# Designing a minibinder against heat shock protein 15

The target is heat shock protein 15 from Gammaproteobacteria.

Target sequence: MNEVRLDKWLWAARFFKTRSLAQAAVKGGKVVLNGQRKPKPSKTVAQGDELIITQAHRKVTVSVQALSDKRGNAEMAQTLYSLKDEQLNQKAPPPGMALAGHREKGKGRPTKKERRELERFKA

Starting binder: GPEEYSKFPLEEMTDAEIVALFRRERRRARRRVRENGLPPEYVDRILYYLFGSDADVLLILAEMHQ

Computed backbone of the complex, before any changes:
Amino acid sequence: MNEVRLDKWLWAARFFKTRSLAQAAVKGGKVVLNGQRKPKPSKTVAQGDELIITQAHRKVTVSVQALSDKRGNAEMAQTLYSLKDEQLNQKAPPPGMALAGHREKGKGRPTKKERRELERFKA
Amino acid sequence: GPEEYSKFPLEEMTDAEIVALFRRERRRARRRVRENGLPPEYVDRILYYLFGSDADVLLILAEMHQ
């Protein structure tokens, strides 16, 4: 295997939960491949390629270390790339503080479901 | 890791189910923000809490599906 589709590789490396989300990310301008803005999702990647991936809480630069057309566990996914740079998005709070912080200033009340989800999130 | 896990098992869901879930939670978040006088940016904070790093990509996916 010398090439894998960009969207499939992003899904295999666990940057996105589904192939459709990976396609949406590429089409939406969230992925830059070797300096090319908005590559087509069907464009392929090879070992040594550089990706800049913009996510809700951070922007990461990774180098493709290995290719896969299958999605393994998290440990296997981390072997597919090396992290070169990471910039935190200062506009988004850390996940563990999102609901807790905003309630202290607002008048909002958490739903029963939100309280359970916040509890699990903090665990 | 580069991936923040959402509260929902998106990997086990169809695209239609994912879009329906996201649209429902977005509507609920908008209503909650409006009804409780929260700042407008709280919609994004709630979605980020629920969906993690997937939140803005889910918006794109939902718009693609109309």

All structures here are computer models, and every effect on binding is predicted from them rather than measured.

## The binder's second helix and the loop after it

What does Ile18Met + Ser53Glu do to the starting binder?

Result: The pair is predicted to strengthen binding and is carried forward. Ile18 only grazes target Thr18, whereas Met18 rests against target Leu21. In the loop, Glu53 turns serine's faint contact into packing against target Ala56 and His57, with a hydrogen bond to the histidine. Longer reach may help at either position.

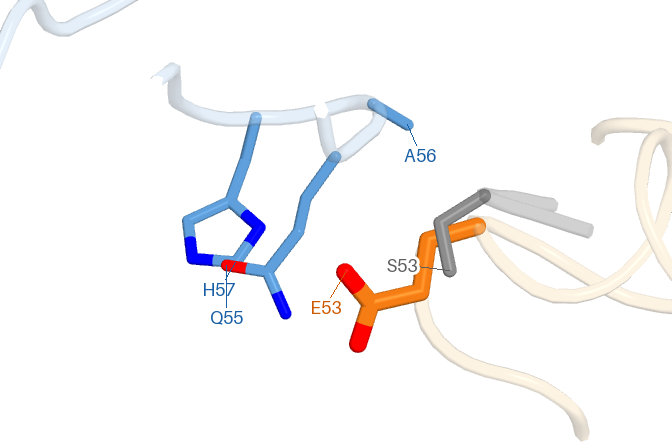
Ser53Glu beside target Gln55, Ala56 and His57, with the old side chain gray, the new one orange and target residues blue. Each close-up shows one of several predicted models, with close polar atoms joined by dashes; the text counts only contacts that most of the models share.

How does Leu10Phe + Tyr49Ile + Leu61Asn compare with the best design so far?

Result: It is predicted to be very damaging. No reliable bound arrangement emerges, so explanations are tentative. The variant removes the Tyr49 ring from target Pro95 and Gly96, and puts a polar asparagine near target Leu21 and Ala24.

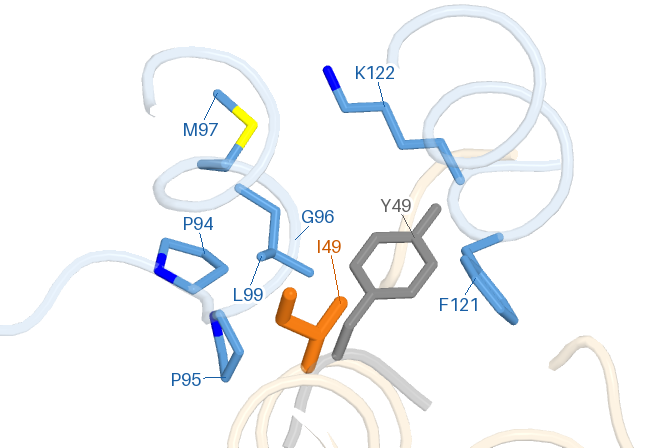
Tyr49Ile overlaid on the earlier pose, near target Pro95, Gly96 and Leu99.

What about Arg45Tyr + Met64Leu?

Result: This variant is predicted to be advantageous and becomes the best design so far. In helix 2, Tyr45 keeps arginine's contact with target Leu99 and trades target Pro95 for Pro93. A ring may suit these nonpolar partners better than a charge does. Leu64, like methionine, meets target Ala24 and Lys27, and could also contribute.

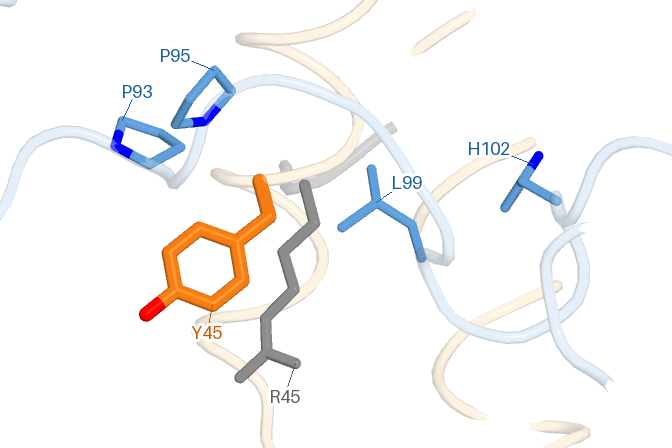
Arg45Tyr with target Pro93, Pro95 and Leu99.

## The surface from target Phe16 to Ala25

Building on that, what follows from Asp15Asn + Tyr45Phe + Leu64Tyr?

Result: Binding is predicted to weaken sharply, and the binder cannot be placed with confidence. Asp15, which hydrogen-bonds to target Ser20, loses its charge, Tyr45 loses its hydroxyl, and position 64 grows beside target Ala24 and Lys27. Any of these could matter.

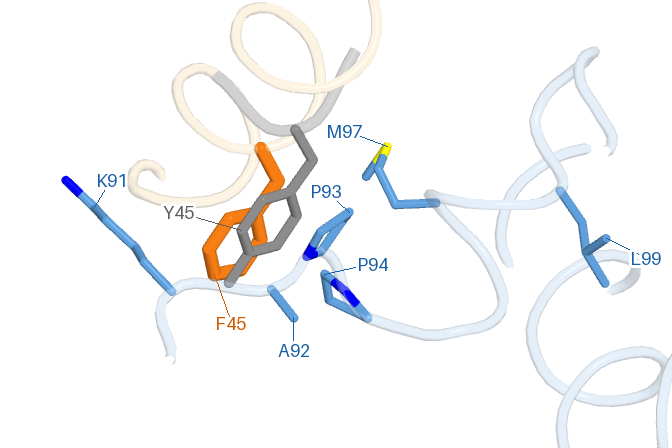
Tyr45Phe near target Ala92, Pro93 and Leu99.

How does the target receive Asp15Glu + Leu61Phe?

Result: The pair is predicted to be highly damaging. Glu15 still hydrogen-bonds to target Ser20, and Phe61 extends leucine's contact with target Ala24 to Ser20 and Leu21. But the binder shifts, parting Met18 from target Leu21 and Asp54 from target Lys17. The added bulk may displace useful contacts.

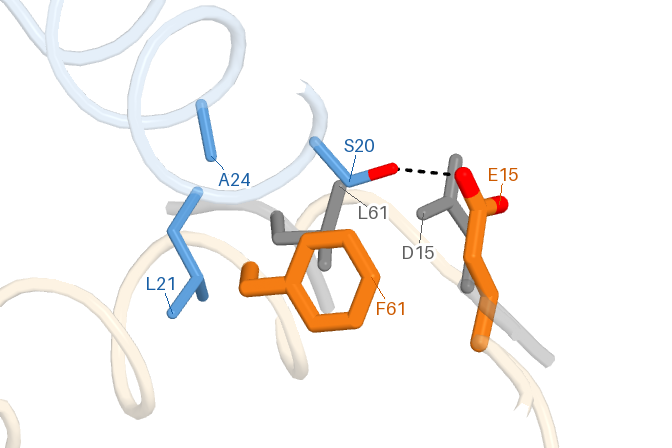
Leu61Phe + Asp15Glu facing target Ser20, Leu21 and Ala24.

What would you expect of Glu11Phe + Tyr45His + Val57Leu?

Result: It is predicted to weaken binding greatly. Phe11 gives up glutamate's contact with target Lys17, and His45 meets target Pro95 instead of Pro93 and Leu99. Leu57 retains valine's target partners, Phe16, Leu21 and Ala25, while Met18 again leaves target Leu21. The cost may be spread over several sites.

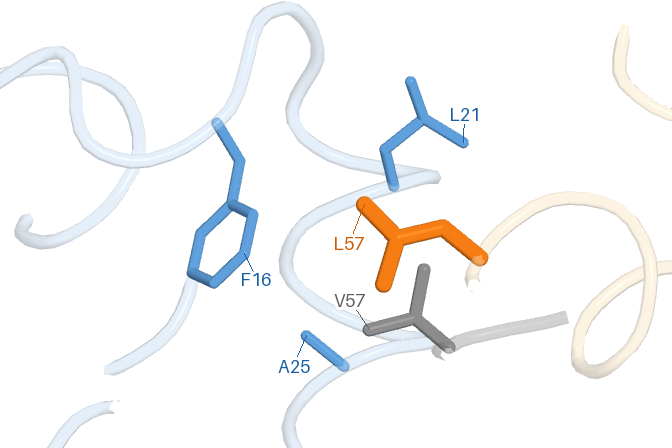
Val57Leu among target Phe16, Leu21 and Ala25.

And Tyr48Ile + Val57Phe?

Result: A large loss of binding is predicted. Ile48 lacks tyrosine's packing against target Ala56. Phe57 reaches target Lys30 and Gln55, but both it and Met18 lose target Leu21. The ring may be too large to let helix 3 sit as before.

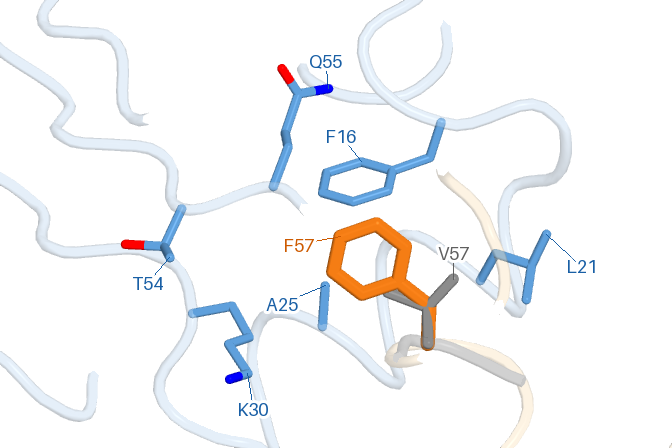
Val57Phe with target Phe16, Leu21, Ala25, Lys30 and Gln55.

Where does Ser6Pro + Asp15Glu + Asp54Glu lead?

Result: The combination is predicted to be damaging. Position 6 has no lasting target contact either way, and Glu54 preserves the salt bridge to target Lys17. Glu15 touches target Ser20 without aspartate's hydrogen bond. That loss may contribute, although glutamate does make the bond in Asp15Glu + Leu61Phe.

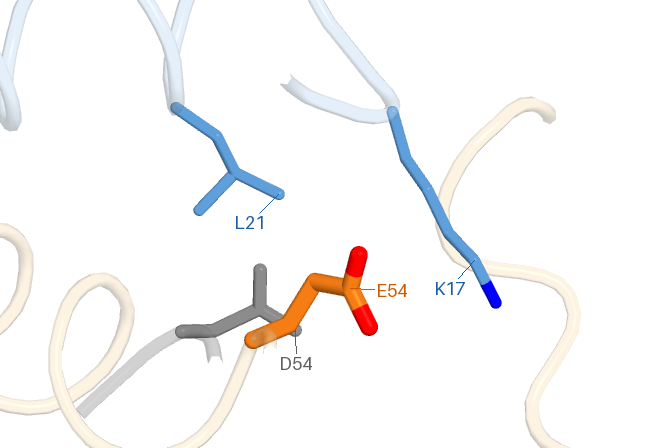
Asp54Glu beside target Lys17 and Leu21.

What happens with Leu10His + Leu61Val + Leu64Arg?

Result: Predicted binding is much weaker, with no dependable model of the complex. Leu10 only brushes the target to begin with, whereas Leu61 and Leu64 both cover target Ala24. Shortening one and charging the other plausibly spoils that nonpolar patch.

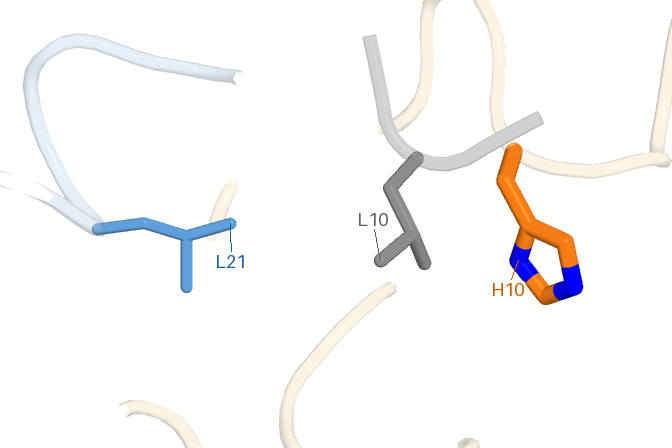
Leu10His overlaid on the earlier pose, near target Leu21.

How does the aromatic trio Leu10Trp + Tyr48Phe + Asp54Phe fare?

Result: It is predicted to be severely damaging. Trp10 gains contact with target Lys17 as Glu11 loses it, and Phe48 keeps target Ala56 while adding Pro95. Phe54 lies against target Phe16 and Lys17 but cannot form a salt bridge. New packing may be a poor substitute for that charge pair.

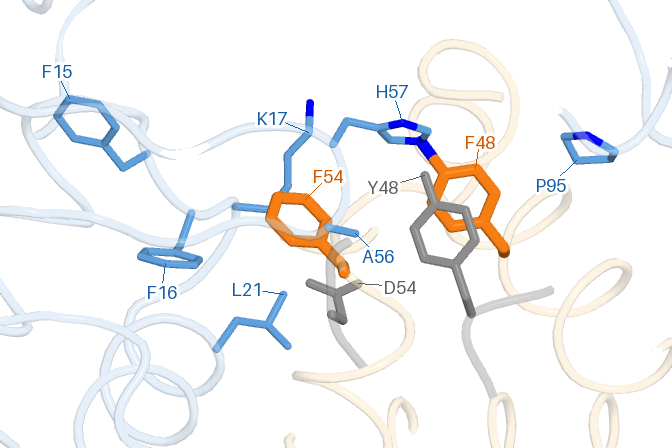
Asp54Phe + Tyr48Phe with target Phe16, Lys17, Ala56 and Pro95.

## Binder position 57 and the edge near target His102

What comes of Tyr48Ala + Leu50Ile + Val57Ala?

Result: These changes are predicted to strengthen binding, and all are kept. Ala57 still meets target Phe16 and Leu21, though no longer Ala25, and Ala48 only skims target Ala56 and His57. Ile50 gains a contact with target His102. Meanwhile, Glu53 adds packing against target Gln55 and a hydrogen bond to the backbone of target His57. Smaller side chains may let the loop settle more favorably.

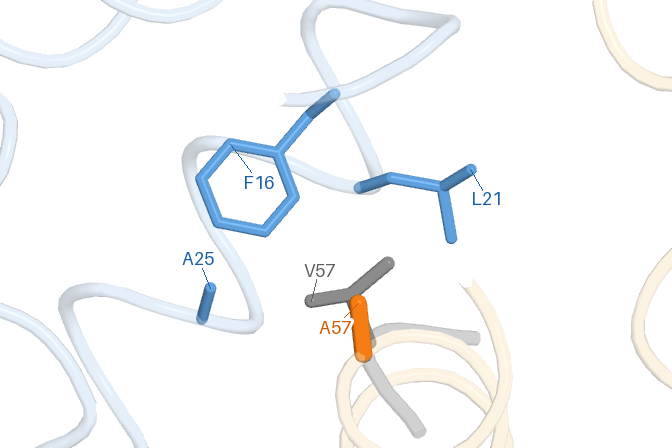
Val57Ala facing target Phe16, Leu21 and Ala25.

From there, what does Leu10Pro + Arg32Gln + Gly52Gln do?

Result: It is predicted to weaken binding. Pro10 loses leucine's contact with target Lys17, and both glutamines make only glancing contact. The shifted binder gains salt bridges from Glu11 to target Arg71 and from Glu25 to target Arg120, but its own Arg28 also approaches Arg120. Repulsion and lost packing may outweigh the gains.

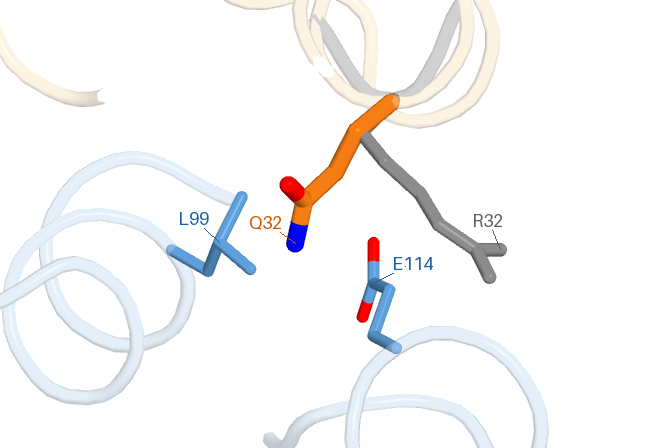
Arg32Gln near target Leu99 and Glu114, with the old binder overlaid on the new pose.

What is the effect of Glu25Asp + Tyr42Asp + Ala57Arg?

Result: The variant is predicted to be very damaging, and its placement is uncertain. Glu25 and Tyr42 have little target contact beforehand, so a likely suspect is Arg57, long and charged where alanine fits against target Phe16 and Leu21.

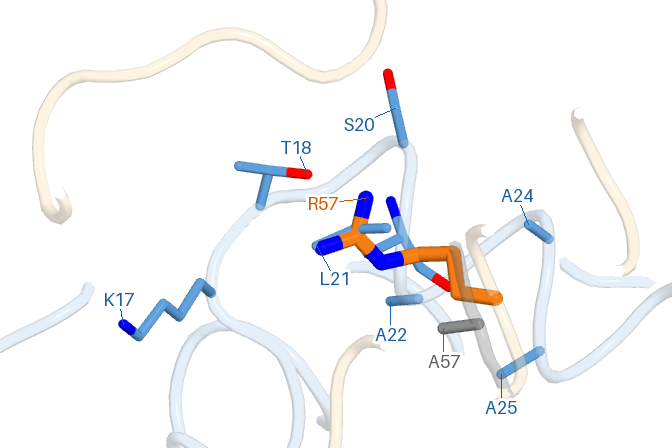
Ala57Arg overlaid on the earlier pose, near target Leu21, Ala24 and Ala25.

How about Ala16Arg + Asn36Glu + Leu59Ala?

Result: Predicted to be advantageous, this becomes the best design so far. Positions 16 and 59 have no persistent target contact before or after. Glu36 comes just within reach of target His102 and Arg103, where its negative charge may help. Elsewhere, Asp54 gains a hydrogen bond to the backbone of target Lys17, and Asp56 leaves target Lys30. The contacts do not clearly explain the gain.

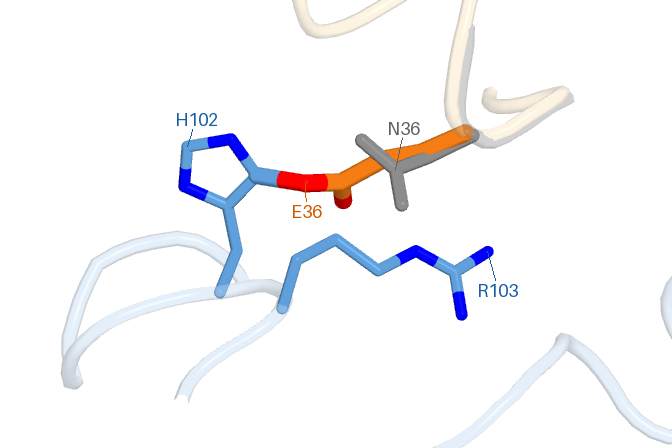
Asn36Glu near target His102 and Arg103, with the old binder overlaid on the new pose.

## The binder's third helix and the loop before it

With those in place, what does Glu36Asn + Glu53Ser + Leu64Met bring?

Result: Restoring these starting residues is predicted to weaken binding. Ser53 touches target Gln55 but loses glutamate's hydrogen bonds to the backbone of target Ala56 and His57. Asn36 makes little contact, and Met64 adds target Lys27. The lost bonds seem the likeliest cause, in keeping with the earlier gain from Ile18Met + Ser53Glu.

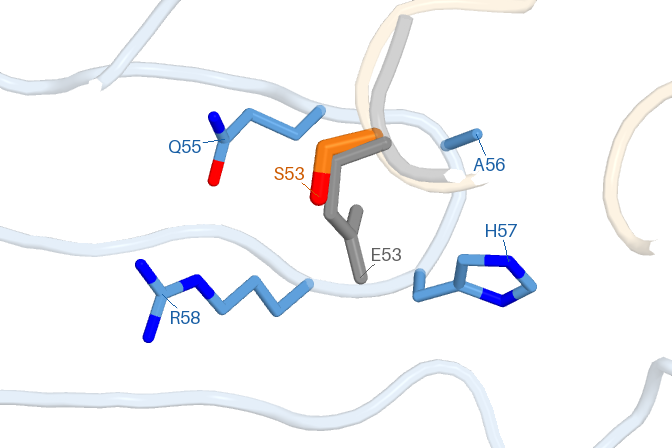
Glu53Ser beside target Gln55, Ala56 and His57.

What would Glu11Ser + Leu58Arg do?

Result: Binding is predicted to fall steeply, and no trustworthy bound structure appears. The pair removes an acid beside target Lys17 and replaces the leucine against target Leu21 with a positive charge. Both could suit this surface poorly.

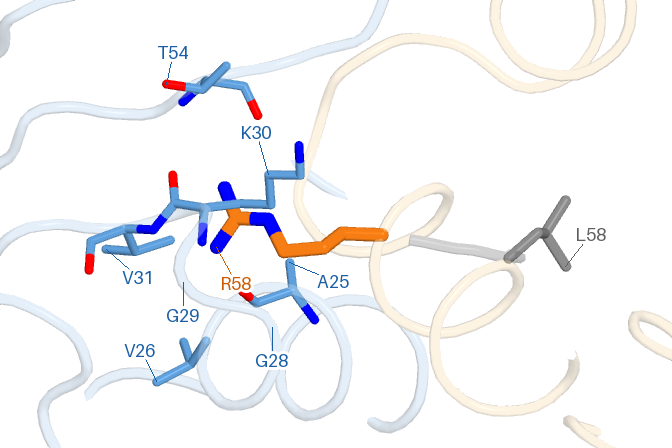
Leu58Arg overlaid on the earlier pose, with target Ala25, Gly28 and Lys30.

How does Ser6Ala + Ala57Asp turn out?

Result: It is predicted to be strongly damaging. Position 6 loses only a faint touch on target Lys17. Asp57 keeps target Phe16 but trades Leu21 for Ala25, while Glu53 loses its hydrogen bonds to the target backbone. Burying a carboxylate among nonpolar groups is costly and may unseat the neighboring loop.

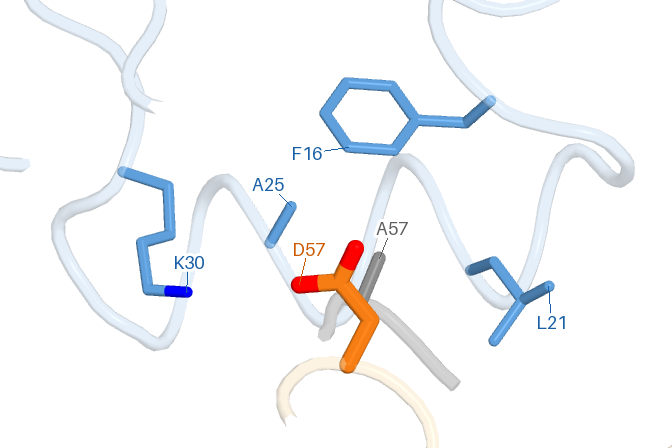
Ala57Asp among target Phe16, Leu21, Ala25 and Lys30.

What do you make of Tyr49Met + Leu61Tyr?

Result: The pair is predicted to weaken binding substantially. Met49 loses tyrosine's contact with target Leu99. Tyr61 keeps target Ala24 and adds Ser20, but Glu11 leaves target Lys17 and Met18 leaves target Thr18. As with Phe61, a ring here may push other contacts apart.

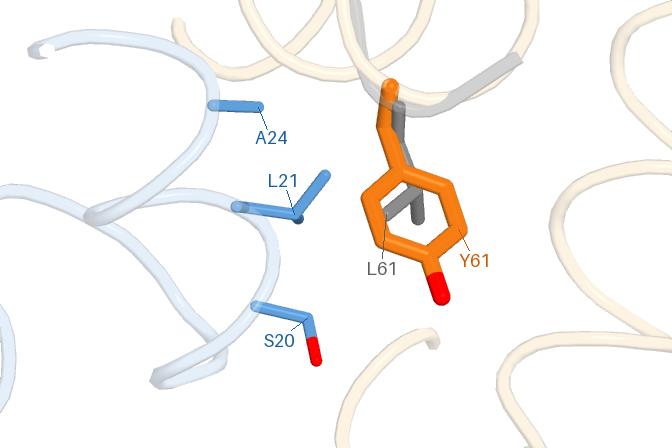
Leu61Tyr near target Ser20, Leu21 and Ala24, with the old binder overlaid on the new pose.

## The whole interface

The best design overall carries Ala16Arg + Ile18Met + Asn36Glu + Arg45Tyr + Tyr48Ala + Leu50Ile + Ser53Glu + Val57Ala + Leu59Ala + Met64Leu. It is predicted to bind far more strongly than the starting binder, and its interface is modelled with confidence.

Final binder: GPEEYSKFPLEEMTDREMVALFRRERRRARRRVREEGLPPEYVDYILAYIFGEDADALAILAELHQ

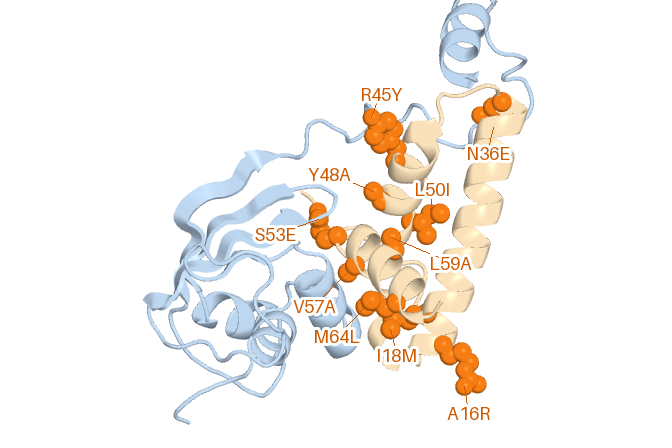
The final complex, with the target pale blue, the binder pale orange and side chains that differ from the start as orange spheres.

So what does this target want? Every variant combines changes, so preferences at single positions are inferences.

The predictions favor a compact, nonpolar face on the binder's helix 3: Ala57 against target Phe16 and Leu21, Leu58 against target Leu21, and Ile60, Leu61 and Leu64 around target Ala24. Binder Met18 joins this patch from helix 1. On helix 2, they favor the Tyr45 ring along target Lys91 to Pro93, with binder Ile46 and Tyr49 against target Leu99.

They also favor three acidic binder residues: Asp15 hydrogen-bonding to target Ser20, Asp54 pairing with target Lys17, and Glu53 reaching the backbone of target Ala56 and His57.

They argue against bulk or charge at binder position 57, against aromatic, polar or shorter replacements for Leu61, and against arginine at 58 or 64. Above all, they favor preserving the fit of the whole interface over adding contacts with one larger side chain.